# Antibody design against an Lrp/AsnC family transcriptional regulator

The target was an Lrp/AsnC family transcriptional regulator from the Terrabacteria group, possibly a single domain of it: MDDIDRQILGILATDGRASFSHIGRVVGLSTNAAASRVRRLEGDGVILGYRAVLADAADVDVPVTSIEAFIDIRLTSAV

The starting Fv, with its heavy chain (HC) and light chain (LC) each numbered sequentially, was: VH: EVKLEESGGGLVQAGGSMKLSCVASGFTLSDYYMNWVRQSPEKGLEWVAEIGPSDSPGATHYAESVKGRFSISRDDSRSTVYLQMNNLRAEDTGIYYCTRDDYEEGMAFVYWGQGTSVTVSS VL: DIVLTQSPASLAVSPGQRATISCRPSESIDLDGKDYLNWFQQKPGQPPKLLIYAASNLESGVPARFTGSGSGTDFSLNIHPMEEDDIAMYFCQQDLTYPLTFGGGTKLEIK

Modelled complex:
């Protein structure tokens, strides 16, 4: 893990939808080189996945997932 | 089959303007990074501009020699990429190619059109 | 900007022999063990065609007689055995940093 990888992870931690072009512009790489680095971080298991950050249960009614037991109880009763 | 077809070139006076088109078929244009690359005897192959997929608005890059004068854009409903060229100079003379990247495979400039010729007279 | 210096500018090779084309970037284009160097072939009246990416990977449909090698600031394209169909201009290209840049080209002919 080098400094470029750390910068990429910092960008994606705050904006998981950041484009390869934006990432490349920030870290000094071409879009293609930035894409290659992101794909490697995904393939190596450093980036496990991407998730939406949802509003609290009072504002959003979504199907239950395994990671939010409090939301699970609320979403089940709302259905 | 991936196909790229450029048009809109021709003869233009220095200081003039011209708009090139690149019609894409065989793939969903909105998913891909696209480029313009030009070629002249004096400068050889020269990358000009890049535009990102439609879900990456403002994802454009320009060669320093064209920045502020050229504008790359896309119209996904027409499967077309454009290059608006303003304040043209003799050094902009060349054959202009439209290209598609395939960065899922780590490749740039994978598909090329046949090119459209631009001649800027002084 | 990363300048790519190709040599020779022109090369004539007998059929069946080896052609070697050099590309030297002005600074290293290696990042994390990957070299961001591509090779293109251009025949008269045609656009460039991708042959090799990431220094040594053959593009689909490219004959195995094309071989890319090298790293950092010193790269080669080898064609062995040389065939008449290989008469073309050859360009190297880097895609590590903007601006994306091409070499000046090497004209390959039959001797």
């Amino acid at each position: 893990m080098d400094d470029i990888d750390r910068q990429i992870l910092g960008i994606l931690a705050t904006d998981g939808r950041a484009s390869f072009s934006h990432i490349g512009r920030v870290v000094g790489l071409s879009t293609n080189a930035a894409a290659s680095r992101v794909r490697r971080l995904e393939g190596d298991g450093v980036i496990l996945g991407y998730r939406a950050v949802l509003a609290d249960a009072a504002d959003v009614d979504v199907p239950v997932t395994s990671i939010e037991a409090f939301i699970d109880i609320r979403l089940t009763s709302a259905v | 089959e991936v196909k790229l077809e450029e048009s809109g070139g021709g003869l233009v006076q220095a200081g003039g303007s011209m708009k090139l088109s690149c019609v894409a078929s065989g793939f969903t244009l909105s998913d891909y990074y696209m480029n313009w690359v030009r070629q002249s005897p004096e400068k050889g192959l020269e990358w000009v501009a890049e535009i990102g997929p439609s879900d990456s608005p403002g994802a454009t890059h320009y060669a320093e020699s064209v920045k502020g004068r050229f504008s790359i854009s896309r119209d996904d409903s027409r499967s077309t990429v454009y290059l608006q060229m303003n304040n043209l100079r003799a050094e902009d003379t060349g054959i202009y190619y439209c290209t598609r990247d395939d960065y899922e495979e780590g490749m740039a400039f994978v598909y090329w059109g046949q090119g459209t010729s631009v001649t800027v007279s002084s | 900007d990363i300048v790519l210096t190709q040599s020779p500018a022109s090369l004539a090779v007998s059929p069946g022999q080896r052609a070697t084309i050099s590309c030297r970037p002005s600074e290293s284009i290696d990042l994390d063990g990957k070299d961001y160097l591509n090779w293109f072939q251009q025949k008269p009246g045609q656009p460039p065609k991708l042959l090799i990416y990431a220094a040594s990977n053959l593009e689909s449909g490219v004959p195995a007689r094309f071989t890319g090698s090298g790293s950092g600031t010193d790269f080669s394209l080898n064609i062995h055995p040389m065939e008449e169909d290989d008469i073309a201009m050859y360009f190297c290209q880097q895609d590590l940093t903007y601006p994306l840049t091409f070499g000046g080209g090497t004209k390959l002919e039959i001797k």

Every structure and binding outcome described here was computed, not measured.

## Design 1: HC G106→R + LC L96→I

Once HC G106→R + LC L96→I was introduced, the predicted interaction was weaker than that of the starting template. HC G106 in CDR-H3 had only grazed target N32, while LC L96 in CDR-L3 had hydrogen-bonded through its backbone to target S30. No reliable pose emerged for the new design, so the contacts could not show which replacement was responsible. Neither was kept.

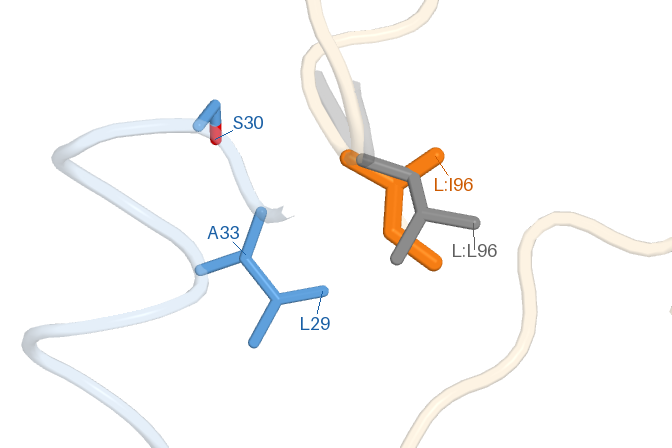
LC L96→I is shown near target L29, S30 and A33, with the old side chain gray, the new one orange and target residues blue. In every panel, a dashed line is a polar contact in that particular model; some don't hold up in repeat predictions, and the text doesn't count them.

## Design 2: LC T97→K

With the binder carrying LC T97→K, predicted affinity held about steady. The CDR-L3 threonine had brushed target loop residues G28 and S30, and lysine merely extended that light contact to L29. Its charge found no partner, and the template stayed unchanged.

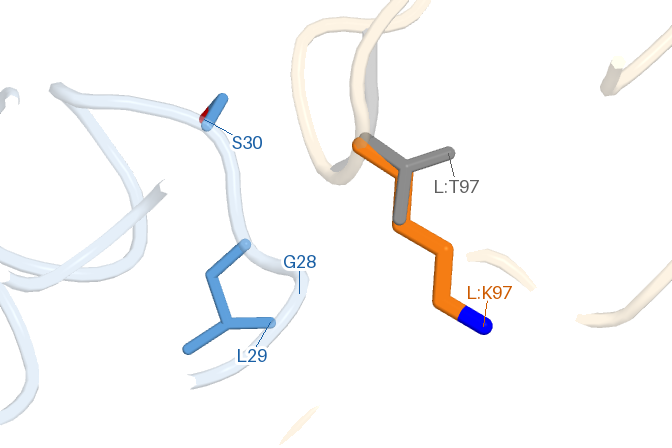
LC T97→K is shown with target G28, L29 and S30.

## Design 3: HC G52→D + LC Y98→F

What happened to predicted binding with HC G52→D + LC Y98→F was that it rose sharply. In CDR-H2, glycine had made no lasting contact, whereas aspartate hydrogen-bonded to target S19 and S21. Serine hydroxyls are good donors to a carboxylate, making this a plausible source of the gain.

In CDR-L3, phenylalanine still packed against target S30 but gave up tyrosine's hydrogen bonds to T31. HC Y33 and HC H61 also lost their hydrogen bonds to target S21. Neither replacement was tested alone, and both entered the new template.

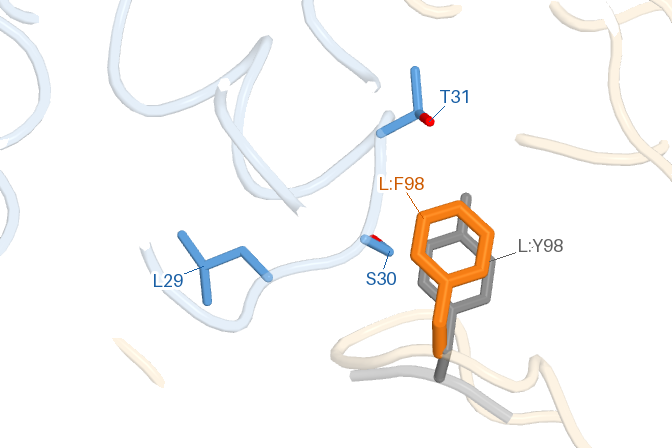
LC Y98→F is shown with target L29, S30 and T31.

## Design 4: HC S56→K + LC Y36→F

What HC S56→K + LC Y36→F did was boost predicted binding. The CDR-H2 serine had scarcely reached target R17 and S19, while the longer lysine lay against S19. In CDR-L1, tyrosine had packed against target A33, and phenylalanine covered both A33 and S36 on that helix.

LC D32 also settled against target R40 and was no longer close to the like-charged target D2. Better packing may have explained the gain, though the credit could not be divided. The pair was carried forward in the template.

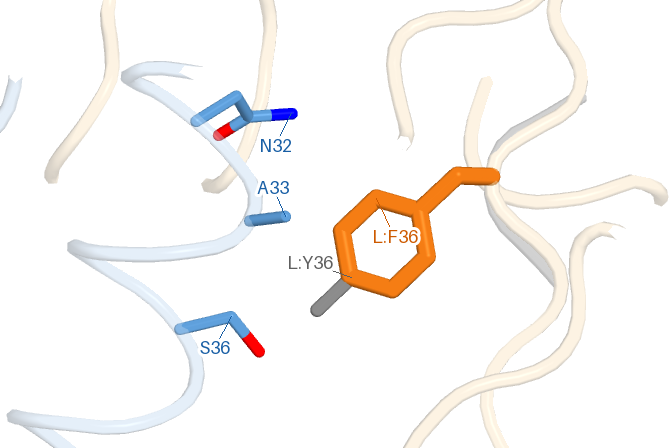
LC Y36→F is shown with target N32, A33 and S36, with the old binder laid onto the new pose.

## Design 5: HC E104→D

Once HC E104→D was made, the modelled interaction remained much as in the template. Both acids at this CDR-H3 position only skimmed target R39. An opposite charge nearby did not amount to a salt bridge with either length of side chain, and glutamate was retained.

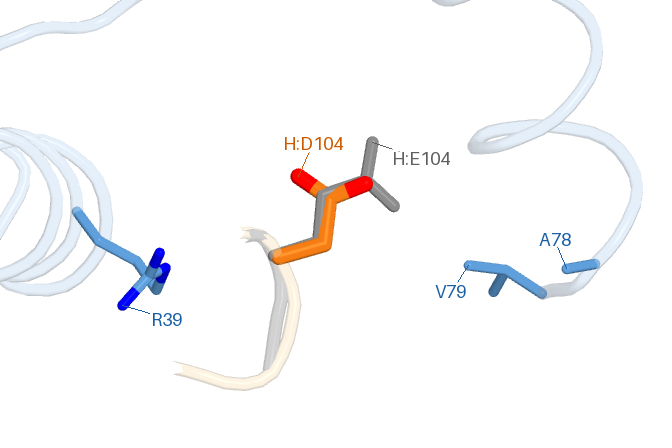
HC E104→D is shown with target R39, A78 and V79.

## Design 6: LC D32→E + LC F98→N

When the binder carried LC D32→E + LC F98→N, its expected affinity hardly moved. Glutamate in CDR-L1 preserved aspartate's salt bridges to target R37 and R40, but lost the packing against R40 and approached the like-charged target D5.

Asparagine in CDR-L3 traded packing on target S30 for packing on R25 and a hydrogen bond to the L29 backbone. HC H61 stopped resting on target S21. Gains and losses may have cancelled, and the template stood.

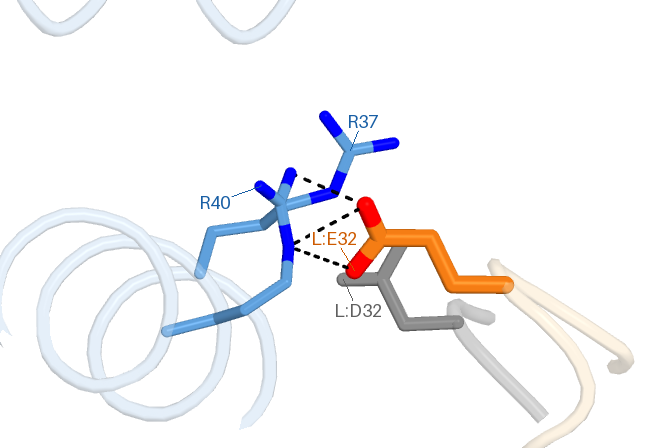
LC D32→E is shown with target R37 and R40.

## Design 7: HC D52→F + HC K56→S

With HC D52→F + HC K56→S, predicted binding went down steeply. The template's aspartate had hydrogen-bonded to target S19 and S21, and its lysine had packed against S19. The new design could not be placed on the target with confidence.

Serine at HC 56 had been compatible with binding in the model of design 3, so phenylalanine was the likelier cause. Its bulky ring could not replace the carboxylate's hydrogen bonds. Both replacements were discarded.

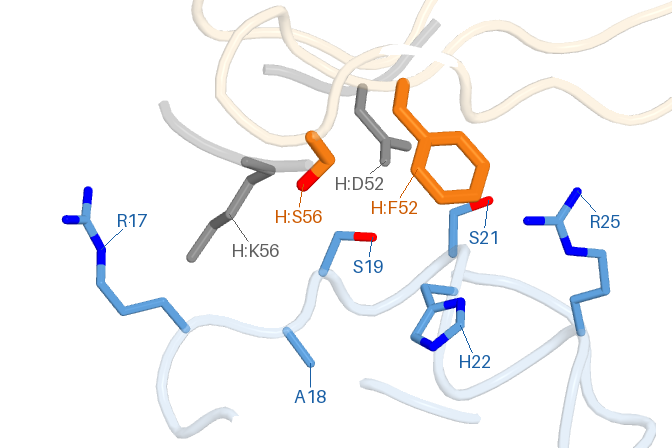
HC D52→F + HC K56→S is shown with target R17, A18, S19, S21, H22 and R25.

## Design 8: LC L96→Y

LC L96→Y essentially left predicted binding as it was. Tyrosine kept the backbone-to-backbone hydrogen bond with target S30 and packed against L29, but leucine's other backbone bond to S30 disappeared. LC L31 gained packing on target A33, and LC T97 bonded to the target G28 backbone. These extra contacts brought no clear benefit, so the template kept leucine.

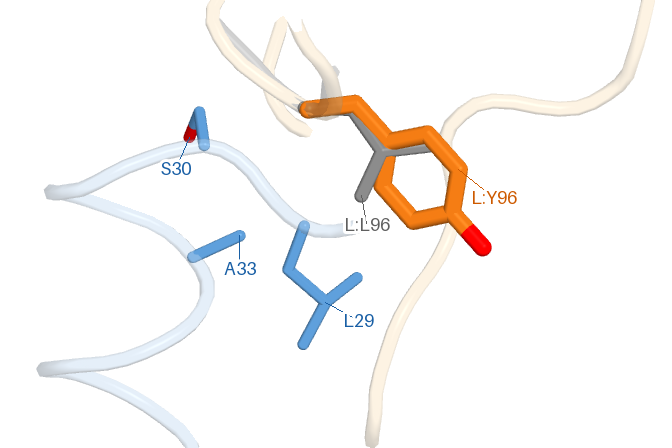
LC L96→Y is shown with target L29, S30 and A33.

## Design 9: LC D95→N + LC L100→S

Once LC D95→N + LC L100→S was made in CDR-L3, the predicted interaction was undermined. Aspartate had packed against target N32 and hydrogen-bonded to it, whereas asparagine retained only the backbone bond to S30. Leucine's faint contact with target S30 vanished with serine.

LC F98 also lost its packing on target S30, and HC K67 came near the like-charged target R25. A looser hold around target S30 and N32 probably mattered, though either replacement could have contributed. Neither was adopted.

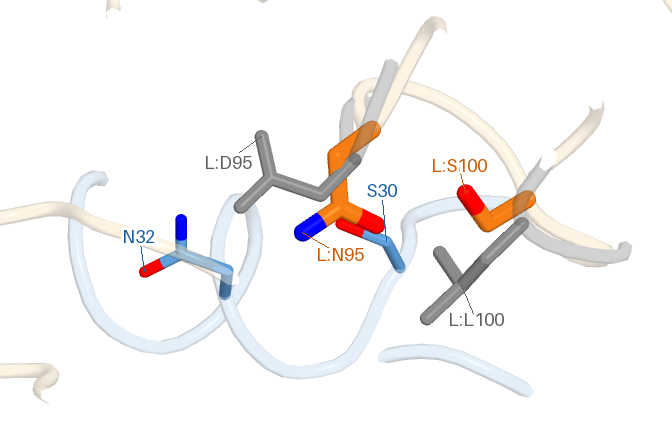
LC D95→N + LC L100→S is shown with target S30 and N32.

## Design 10: LC L31→V

With LC L31→V in the binder, computed affinity was roughly unchanged. The CDR-L1 leucine had packed against target L29 and R37, while the shorter valine only just reached R37. That hydrophobic packing apparently contributed little. The template was retained.

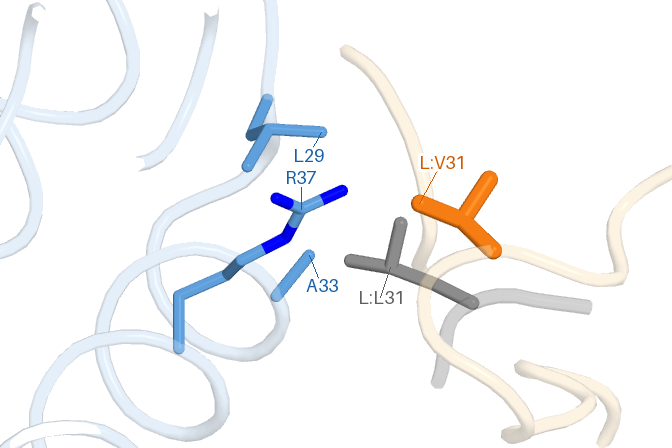
LC L31→V is shown with target L29, A33 and R37.

## Design 11: LC L31→D

What happened to predicted binding with LC L31→D was that it went up. Aspartate exchanged leucine's packing against target L29 and R37 for a salt bridge to R37. Its neighbor LC D32 gave up its own bridge to that arginine but kept the one to target R40, and LC K34 gained a hydrogen bond to target S36.

Each arginine now had its own acidic partner, which plausibly suited this positive helix face better. Here a single replacement accounted for the gain, and the design became the template.

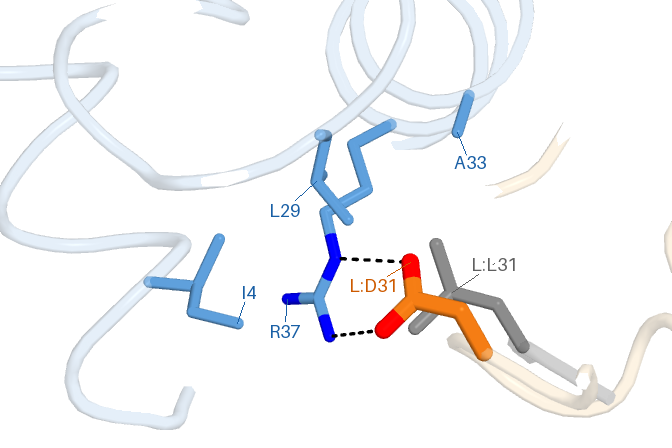
LC L31→D is shown with target I4, L29, A33 and R37.

## Design 12: LC D31→R + LC L96→W

The effect of LC D31→R + LC L96→W was to reduce predicted binding. Arginine lost aspartate's salt bridge and made only glancing contact with target R37. LC D32 took over that bridge, but lost its packing on target R37 and R40 and drew near the acidic target D2.

Tryptophan packed against target L29 and A33 and, like tyrosine earlier, kept only the backbone-to-backbone bond with S30. Since tyrosine had been tolerated, the charge reversal was the stronger suspect, although tryptophan's bulk could not be ruled out. The template was unchanged.

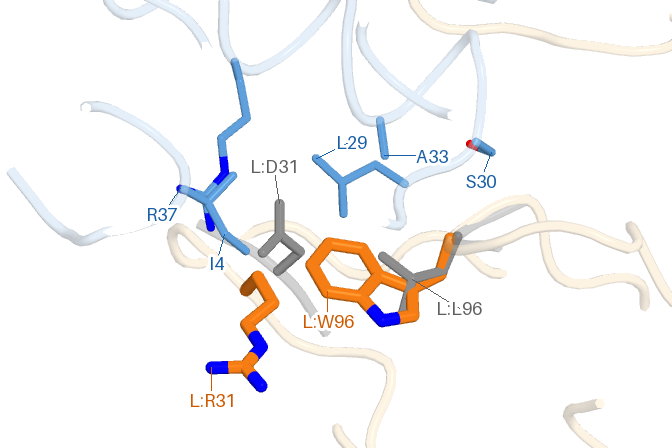
LC D31→R + LC L96→W is shown with target I4, L29, S30, A33 and R37.

## Design 13: LC D31→Y + LC D32→V

Once LC D31→Y + LC D32→V was in place, the modelled interaction weakened. The salt bridges to target R37 and R40 were both gone. Tyrosine instead packed against target I4, L29 and R37, while valine packed against R37 and hydrogen-bonded to R40 through its own backbone. HC E50 gained packing on target T31. These contacts seemingly could not make up for the lost charge pairing, and the aspartates stayed.

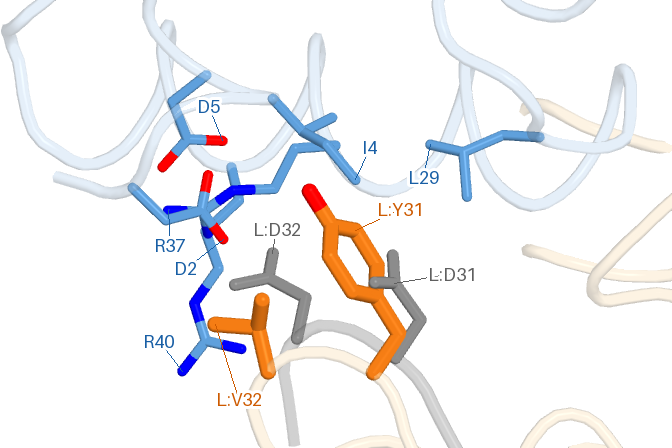
LC D31→Y + LC D32→V is shown with target D2, I4, D5, L29, R37 and R40.

## Design 14: HC A59→H

When the binder carried HC A59→H, predicted affinity stayed about level. The CDR-H2 alanine had lightly touched target S21, and the larger histidine lay against target H22. That added contact seemed to be worth little, and the replacement was not kept.

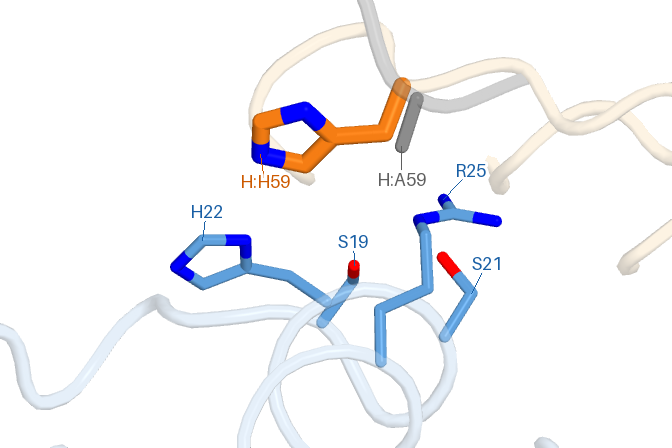
HC A59→H is shown with target S19, S21, H22 and R25.

## Design 15: HC A59→S + LC L96→K

With HC A59→S + LC L96→K, predicted binding more or less stayed put. Serine swapped alanine's marginal contact with target S21 for an equally marginal one with S19. Lysine preserved leucine's backbone hydrogen bonds to target S30, and LC D31 gained packing on target L29. Backbone bonds need no particular side chain, which may explain the tolerance at LC 96. The template remained.

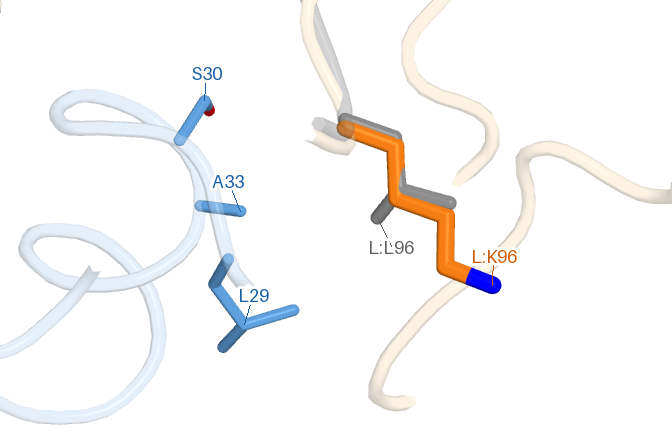
LC L96→K is shown with target L29, S30 and A33.

## Design 16: HC Y103→P + HC G106→V

What HC Y103→P + HC G106→V did, basically, was leave predicted binding where it had been. Proline lost tyrosine's packing against target T31 and N32 and only grazed R39. Valine replaced glycine's backbone hydrogen bond to target N32 with packing against N32 and S36. One CDR-H3 change may have offset the other, or neither mattered much. The pair was not adopted.

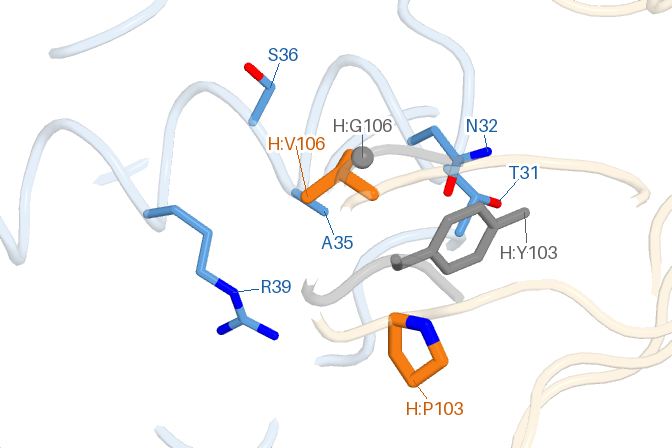
HC Y103→P + HC G106→V is shown with target T31, N32, A35, S36 and R39.

## The overall best

Design 11 was the best, carrying HC G52→D + HC S56→K + LC L31→D + LC Y36→F + LC Y98→F. It was predicted to bind far better than the starting Fv, with a confidently modelled interface.

Its sequence was: VH: EVKLEESGGGLVQAGGSMKLSCVASGFTLSDYYMNWVRQSPEKGLEWVAEIDPSDKPGATHYAESVKGRFSISRDDSRSTVYLQMNNLRAEDTGIYYCTRDDYEEGMAFVYWGQGTSVTVSS VL: DIVLTQSPASLAVSPGQRATISCRPSESIDDDGKDFLNWFQQKPGQPPKLLIYAASNLESGVPARFTGSGSGTDFSLNIHPMEEDDIAMYFCQQDLTFPLTFGGGTKLEIK

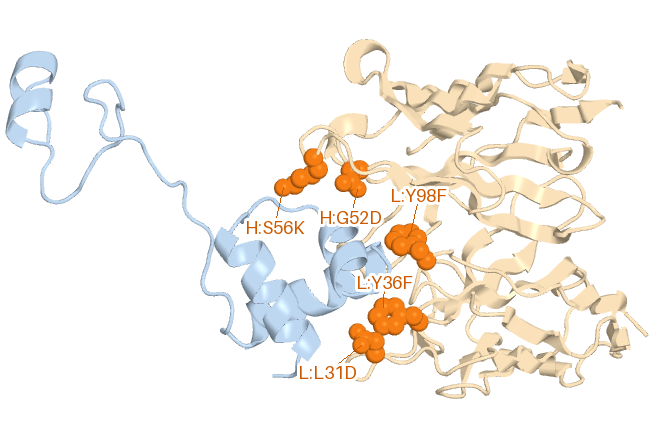
The whole final complex is shown with the target pale blue, the binder pale orange and side chains that differ from the start as orange spheres.

## What the predictions favored

The predictions favored acids at LC 31 and LC 32, facing target R37 and R40. They also favored aspartate at HC 52 for target S19 and S21, and at LC 95 for target N32, although the evidence for these two came from paired replacements. Lysine at HC 56 and phenylalanine at LC 36 and LC 98 supplied packing and likewise arrived in pairs, with LC 98 later tolerating asparagine.

Between these sites, LC 96 held target S30 through its backbone and accepted leucine, tyrosine or lysine. HC Y33, HC E50, HC H61 and LC K34 hydrogen-bonded to target F20, T31, R25 and S36 respectively, but were never varied. The replacements tried at HC 59, HC 104 and LC 97 made little difference.

The models argued against a positive charge facing target R37, removing both CDR-L1 acids, a bulky ring at HC 52 and disturbing CDR-L3 around target S30 and N32. They also disfavored HC G106→R + LC L96→I as a pair. Overall, they rewarded well-placed carboxylates more consistently than added bulk.